Designing a minibinder against a Nitratifractor phosphoesterase

A strand phenylalanine, surrounded by several arginines and close to a pair of histidines, is the landmark of this site on the HXTX phosphoesterase from Nitratifractor. The binder is a helical protein of 91 residues. Every structure and outcome here is computed, and none is measured.

Target sequence: MRLFIASPVLIYNYTQLRQDFSAVLKGRWVEENALHLTWIFLGDQPAAEPWRKKLRHLTALEAPIPLQGLGSFGRPPRVFHLKAHDPLLYKKAREMKNNGLEPYRFTPHVTLCRIEKIVNWREYKKLLEKYREEILGEILPEIALYESTLCKGGSIYRKIESIV

Starting design: MSPSQSAPSAERAELLAQLAAKYEEFRRSGQTFAEFGKYMDKFYRENRGTFSSPNSSDDLVDFLDAQGVDDQELDLFLQLFEIFEDERRAA

Folding the sequences together gives this model.
């Protein structure tokens, strides 16, 4: 089983954000109901139960955490994402570490689009600046264990267990 | 999965094949991505002349797609290689 632990994400006007950026980049967009912030990617595991047990020792987030800022990974950019910088994320990551859930180089983010090509670099950079100060969404308090299955159109996620 | 429109050099292709073999070993071991991240850091440092070129992410995406990685793994590889490059430039 491919396993990861994540929180669901709400982007307040995802339709508009996706529409704006679809004019300047091409790629595979994450569907609104699949938006999430990954706490840890566990990889290929023989069973879910050991990880369910670790999840049950955690507490959910106390409140939704606001999300601001857009960026990308890759040279050239290949992953368009919403940044996550709130100190409460690193506090929760320390709780997870104390329960045997430690990612390598925790860098919280919300993937929006896996970029195939940026078709207008000048307008892309203008859109990044347009959205820089706006609170675009929030991380929901739920923390869940997911299974990831690779399909032709991309990954499909199944929630195994959650805490709220 | 779409292949890259540019072909890597023979040296770069060999290094990508070595990375693929090591990643498959880690996947079969049941280790979390954390231990492989340490290997990636060392691999990048030892081969940065080959992997710090323009368009370095295109070859990496083609490599990862050929390995059948999921979207989470794709994001992590790209994120970590960017971190490693930024740290090397700052030093």
């Amino acid at each position: 089983m491919r396993l990861f632990i994540a929180s669901p994400v709400l982007i307040y006007n995802y339709t508009q954000l996706r529409q704006d950026f679809s004019a300047v980049l091409k790629g595979r967009w994450v569907e609104e109901n699949a938006l999430h912030l990954t706490w840890i990617f566990l990889g290929d595991q023989p069973a879910a139960e050991p990880w369910r047990k670790k999840l049950r020792h955690l507490t959910a987030l106390e409140a939704p955490i606001p999300l601001q800022g857009l960026g990308s990974f890759g040279r050239p950019p290949r992953v368009f994402h919403l940044k996550a910088h709130d100190p409460l994320l690193y506090k929760k990551a320390r709780e997870m570490k104390n329960n045997g859930l430690e990612p390598y180089r925790f860098t919280p983010h919300v993937t929006l689009c896996r970029i195939e090509k940026i078709v207008n670099w000048r307008e892309y950079k203008k859109l990044l600046e347009k959205y820089r100060e706006e609170i675009l969404g929030e991380i929901l308090p739920e923390i869940a264990l997911y299974e990831s299955t690779l399909c032709k159109g991309g990954s499909i996620y199944r929630k195994i267990e959650s805490i709220v | 999965m779409s292949p890259s429109q540019s072909a890597p050099s023979a040296e770069r292709a060999e290094l990508l094949a070595q990375l693929a073999a090591k990643y498959e070993e880690f996947r079969r071991s049941g280790q979390t991505f954390a231990e492989f991240g340490k290997y990636m850091d060392k691999f990048y440092r030892e081969n940065r002349g080959t992997f710090s070129s323009p368009n370095s992410s295109d070859d990496l995406v083609d490599f990862l797609d050929a390995q059948g990685v999921d979207d989470q793994e794709l994001d992590l590889f790209l994120q970590l290689f960017e971190i490693f490059e930024d740290e090397r430039r700052a030093a």

All changes are in the binder, and the residues they touch belong to the target. Each variant is compared with the working design, the best so far.

The first variant changes serine 57 to arginine in helix 4, and glutamine 72 to methionine and glutamate 73 to tyrosine in helix 5. Ser57 hydrogen-bonds to the backbone of target Arg75, Gln72 to His36 and Thr38, and Glu73 pairs with Arg2. The prediction puts it behind. Met72 and Tyr73 still lie against Phe41, but those polar links vanish and Arg57 sits near Arg75, a like charge. Any of these could hurt.

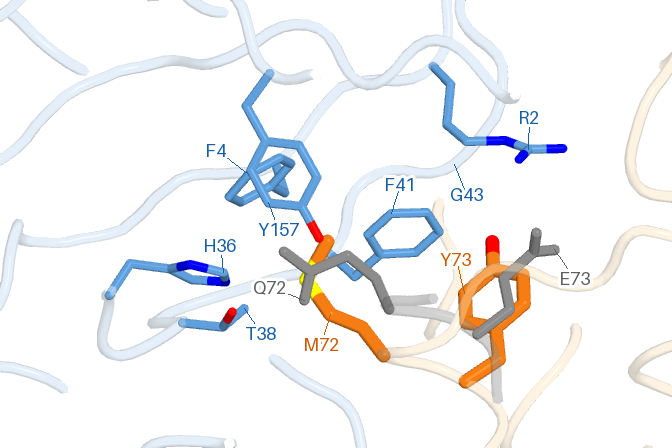
Glutamine 72 to methionine and glutamate 73 to tyrosine near target Arg2, His36, Thr38 and Phe41, with old side chains gray, new ones orange and target residues blue. Dashes in these pictures mark polar contacts in a single prediction; a bond that most other predictions lack is treated as absent in the text.

Next come aspartate 70 to serine, in a loop touching target Phe41 and Ser148, and glutamate 82 to serine, in helix 5 against Phe73 and the Gly74 backbone. The score is about level, so neither is kept. Ser70 hydrogen-bonds to Arg2, Ser82 preserves the old contacts, and binder Gln72 trades His36 and Thr38 for Ser148. Neither charge seems essential.

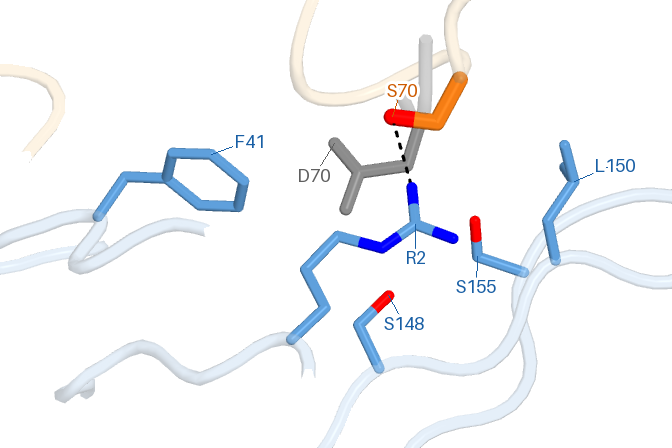
Aspartate 70 to serine near target Arg2, Phe41 and Ser148.

Another variant combines arginine 27 to lysine (helix 1, paired with target Asp44), phenylalanine 33 to methionine (helix 2, against Phe41) and glutamate 82 to isoleucine (by Phe73 and Gly74). It is far less likely to bind, by the model, which finds no reliable placement. Lost aromatic packing or the lost hydrogen bond to Gly74 could be responsible.

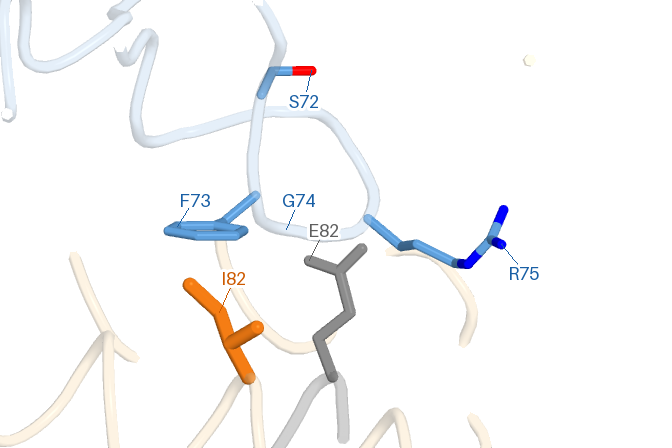
Glutamate 82 to isoleucine near target Phe73, Gly74 and Arg75.

Aspartate 41 to asparagine in helix 2 and glutamate 87 to lysine in helix 5 alter two acids that pair with target Arg105. This is predicted to impair binding severely, and the docking becomes uncertain. Arg105 probably needs negative charge nearby, and here it is offered a positive one.

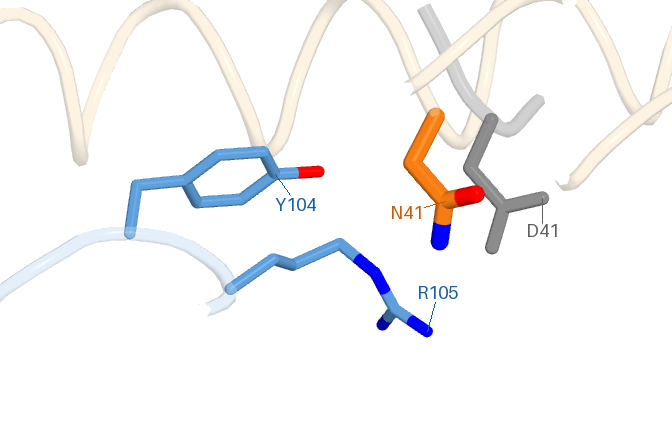
Aspartate 41 to asparagine beside target Tyr104 and Arg105.

Helix 5 then takes glutamate 73 to alanine, leucine 76 to methionine and arginine 89 to aspartate. Glu73 pairs with target Arg2, Leu76 touches Phe41, and Arg89 lies near Arg75. A weaker binder is expected. Asp89 gains a salt bridge to Arg75, but Met76 has no steady partner, Ala73 cannot pair with Arg2, and binder Asp71 lets go of Ser155. The lost polar links may outweigh the gain.

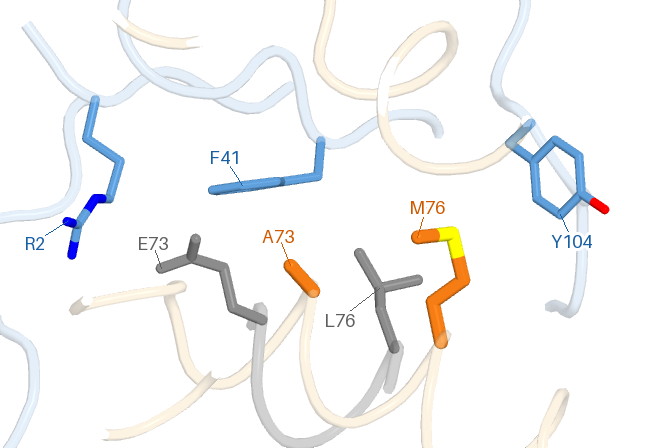
Glutamate 73 to alanine and leucine 76 to methionine near target Arg2, Phe41 and Tyr104.

Valine 61 to tyrosine, in helix 4 against target Arg78, comes with glutamate 87 to aspartate, opposite Arg105. The variant is much inferior by the score. Both positions keep their partners, but binder Ser56 and Ser57 lose backbone hydrogen bonds to Arg75. The bulky ring may displace helix 4, though the shorter acid could also contribute.

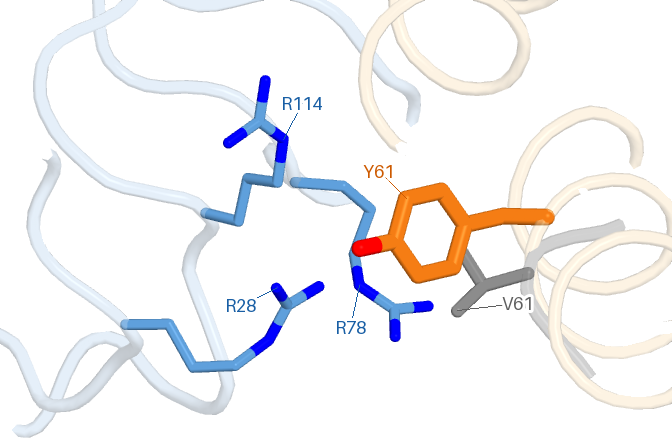
Valine 61 to tyrosine near target Arg28, Arg78 and Arg114.

In helix 5, leucine 76 to alanine, glutamate 82 to asparagine and glutamate 85 to leucine alter contacts with target Phe41, with Phe73 and Gly74, and with Arg75, respectively. This comes out ahead in the prediction and becomes the working design. Ala76 only grazes Phe41, Asn82 keeps the Gly74 hydrogen bond, and Leu85 covers both Gly74 and Arg75. Binder Gln31 and Phe33 also gain backbone hydrogen bonds to Gln45 and Leu42. Better nonpolar packing on the Gly74 loop is plausible, but no single change can take the credit.

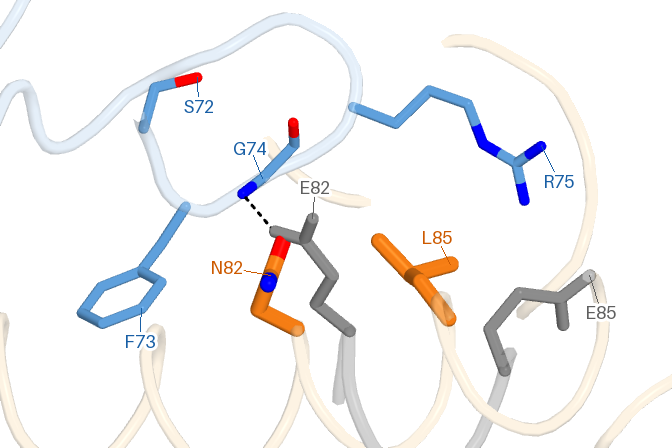
Glutamate 82 to asparagine and glutamate 85 to leucine beside target Phe73, Gly74 and Arg75.

Arginine 27 to valine and phenylalanine 33 to valine replace the partners of target Asp44 and of Phe41 and Leu42. Predicted binding is greatly impaired, with no trustworthy pose. Valine offers neither charge nor an aromatic face, but these positions again change together, so either could be the sensitive one.

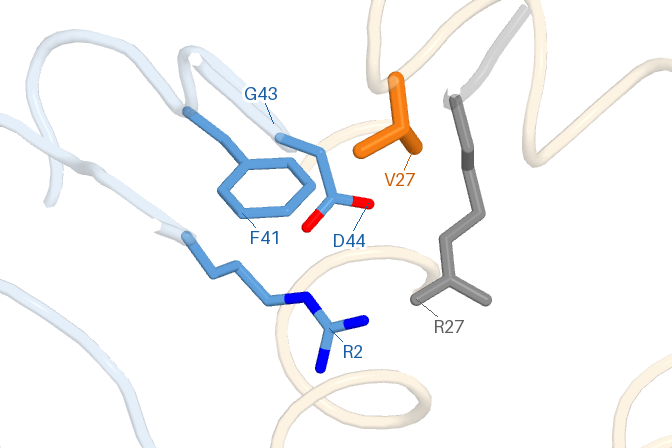
Arginine 27 to valine near target Arg2, Phe41 and Asp44, with the variant laid onto the earlier design's pose.

Asparagine 55 to valine changes a loop residue that brushes target Arg75 and Pro76, while arginine 88 to tyrosine changes a helix 5 residue with no steady partner. The model rates this less likely to bind. Neither new residue holds a contact, and the backbone bonds to Gln45 and Leu42 disappear, so any effect looks indirect.

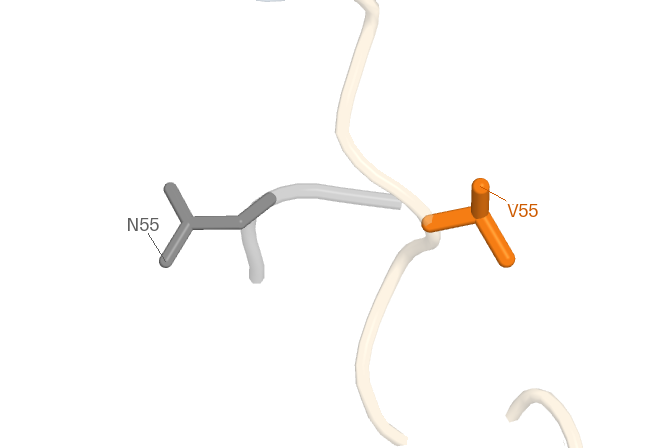
Asparagine 55 to valine, with the old binder laid onto the new pose and no target residue close enough to draw.

The next variant has glutamine 31 to tryptophan, in the loop touching target Gln45, with glutamate 73 to leucine and leucine 80 to valine in helix 5. Glu73 pairs with Arg2, and Leu80 rests on Tyr104 and Arg105. It falls far behind in the prediction and has no dependable pose. Losing the acid at 73 again is suspicious, though added bulk at 31 or reduced reach at 80 could matter too.

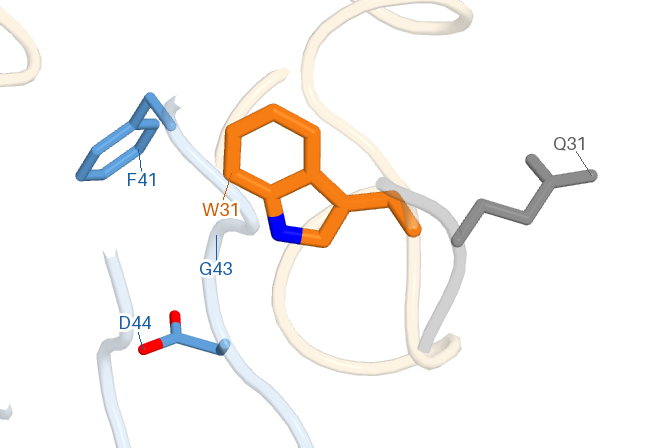
Glutamine 31 to tryptophan near target Phe41, Gly43 and Asp44.

Glutamine 72 to glutamate and leucine 74 to glycine both fall in helix 5. Gln72 now hydrogen-bonds to target His36, Thr38 and Tyr157, while Leu74 skims Arg28 and Arg114. Predicted binding is essentially unchanged, and the working design stays. Gly74 of the binder has no steady contact, but Glu72 retains the bonds to His36 and Thr38, suggesting that this pocket accepts either an amide or an acid.

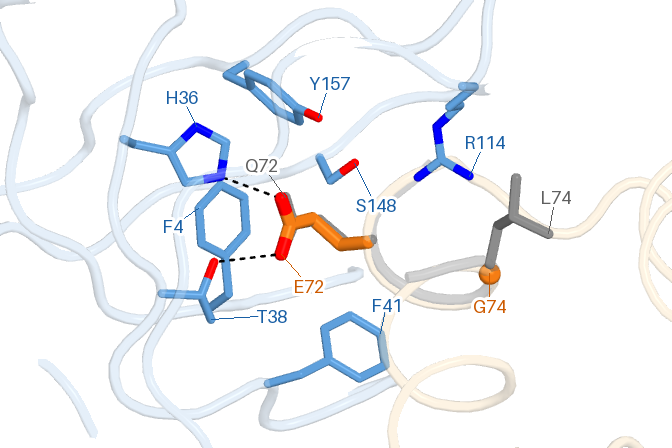
Glutamine 72 to glutamate and leucine 74 to glycine near target His36, Thr38, Phe41 and Arg114.

Lysine 38 to valine, in helix 2 against target Tyr104, accompanies glutamine 79 to glutamate, in helix 5 against Phe73, Thr107 and the Arg105 backbone. The result is expected to be a weaker binder. Val38 still touches Tyr104 and Glu79 bonds to Thr107, but the Arg105 backbone bond goes, as does binder Asp41's salt bridge to Arg105. Unlike glutamine, glutamate cannot donate a hydrogen bond, which may be part of the cost.

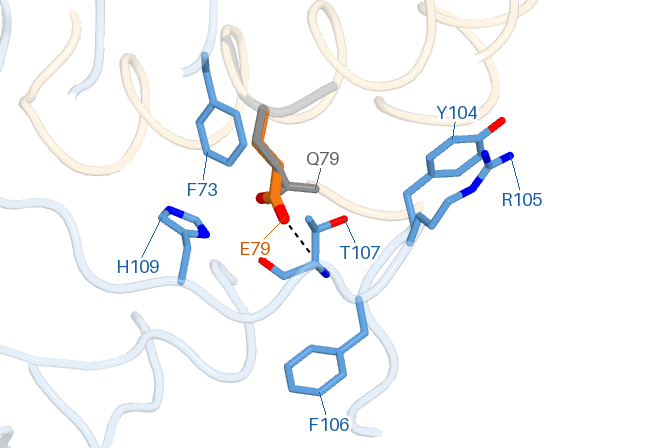
Glutamine 79 to glutamate among target Phe73, Arg105, Thr107 and His109.

Aspartate 58 to leucine (helix 4), aspartate 70 to asparagine (loop) and aspartate 71 to glutamate (helix 5) alter acids paired with target Arg78, with Arg2, and with Arg28 and Arg114, respectively. Binding becomes far less likely, by the model, and no clear pose emerges. Since a neutral serine at 70 was tolerated earlier, the lost charge at 58 or extra length at 71 seems the likelier cause.

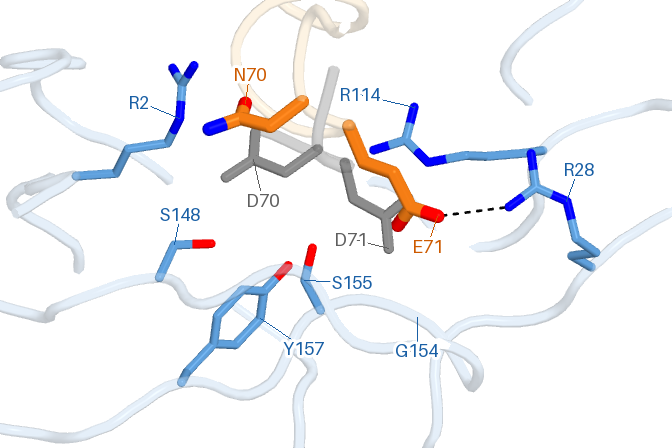
Aspartate 70 to asparagine and aspartate 71 to glutamate near target Arg2, Arg28, Arg114 and Ser155.

Arginine 45 to tryptophan, in helix 2 near target Arg105, is paired with leucine 85 to threonine, over Gly74 and Arg75. This is far inferior by the score. Trp45 finds no steady partner and Thr85 hardly reaches Arg75. That fits a role for leucine's packing, although the tryptophan may also be at fault.

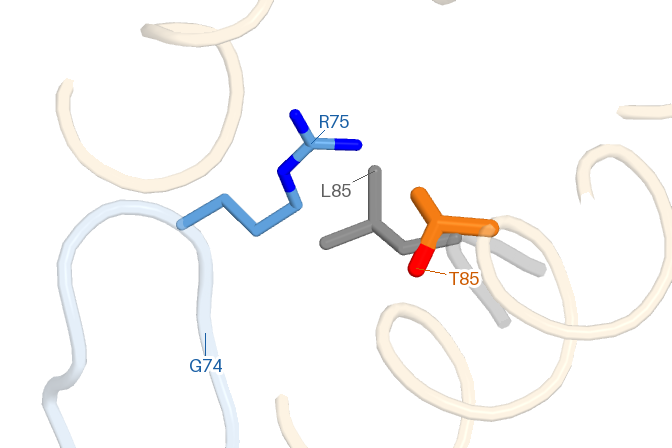
Leucine 85 to threonine beside target Gly74 and Arg75.

Serine 57 to threonine alters the helix 4 contact with target Gly74 and Arg75, and arginine 88 to alanine trims a helix 5 residue with no steady partner. The pair is predicted to improve binding and joins the working design. Thr57 keeps a hydrogen bond to the Arg75 backbone and now touches Arg78, while binder Asp86 regains a salt bridge to Arg75. The extra methyl may help, as may removing positive charge near an arginine-rich surface.

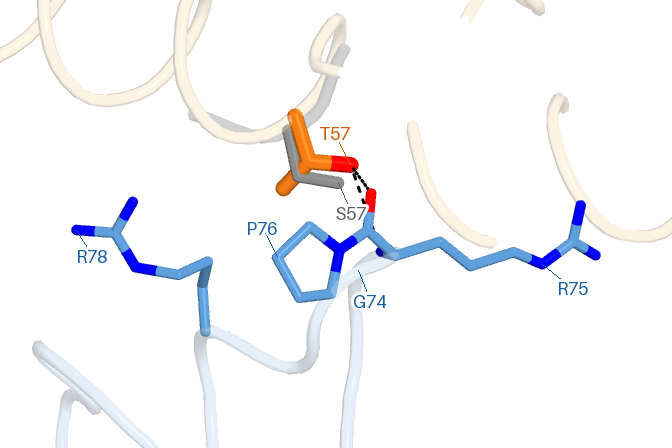
Serine 57 to threonine among target Gly74, Arg75, Pro76 and Arg78.

Arginine 28 to alanine changes a helix 1 residue without a steady contact, and glutamine 72 to alanine changes the partner of target His36, Thr38 and Tyr157. A much weaker binder is expected. Ala72 still touches Phe4 and Phe41 but loses the hydrogen bonds. Together with the methionine and glutamate variants, this suggests that the pocket needs a polar tip.

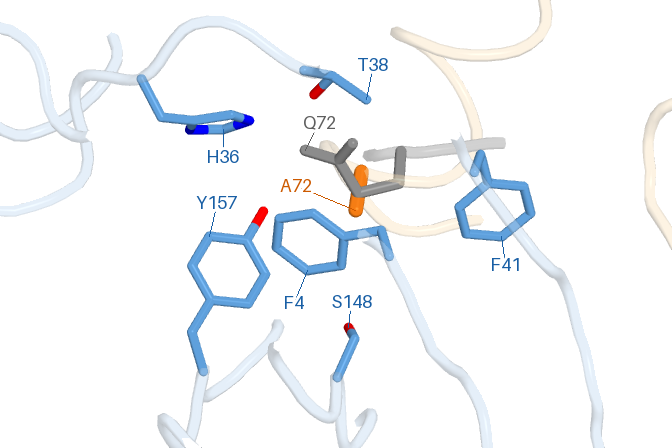
Glutamine 72 to alanine near target Phe4, His36, Thr38, Phe41 and Tyr157.

The best design overall carries Thr57, Ala76, Asn82, Leu85 and Ala88. It comes out far ahead of the start in the prediction, with a confidently modelled interface.

Final design: MSPSQSAPSAERAELLAQLAAKYEEFRRSGQTFAEFGKYMDKFYRENRGTFSSPNSTDDLVDFLDAQGVDDQELDAFLQLFNIFLDEARAA

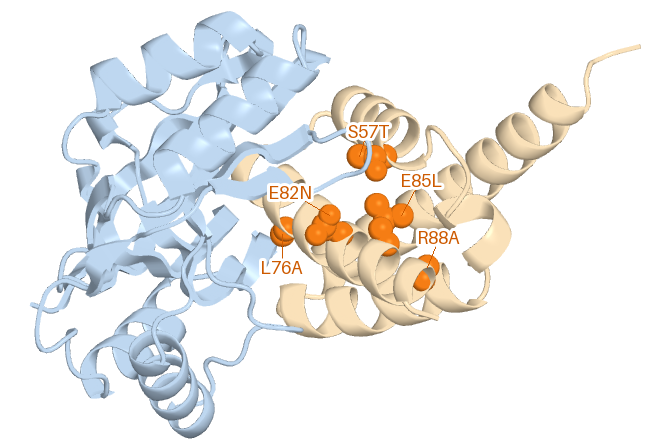
The final complex, with the target pale blue, the binder pale orange and side chains that differ from the start as orange spheres.

The predictions favor a binder that meets this target's arginines with acids: Glu73 for Arg2, Asp71 for Arg28 and Arg114, Asp58 for Arg78, and Asp41 and Glu87 for Arg105. They favor glutamine or glutamate at binder position 72, facing His36 and Thr38, and glutamine at 79. Along the target's Phe73 to Arg75 stretch, they favor small polar residues at binder positions 57 and 82 and leucine at 85. Binder Arg27, Phe33 and Leu80 are worth keeping against Asp44, Phe41 and Tyr104, while alanine suffices at 76. Avoid nonpolar residues at 72 and 73, bulk at 61, and positive charge facing target Arg75 or Arg105. Because every variant combines changes, each of these preferences remains an inference.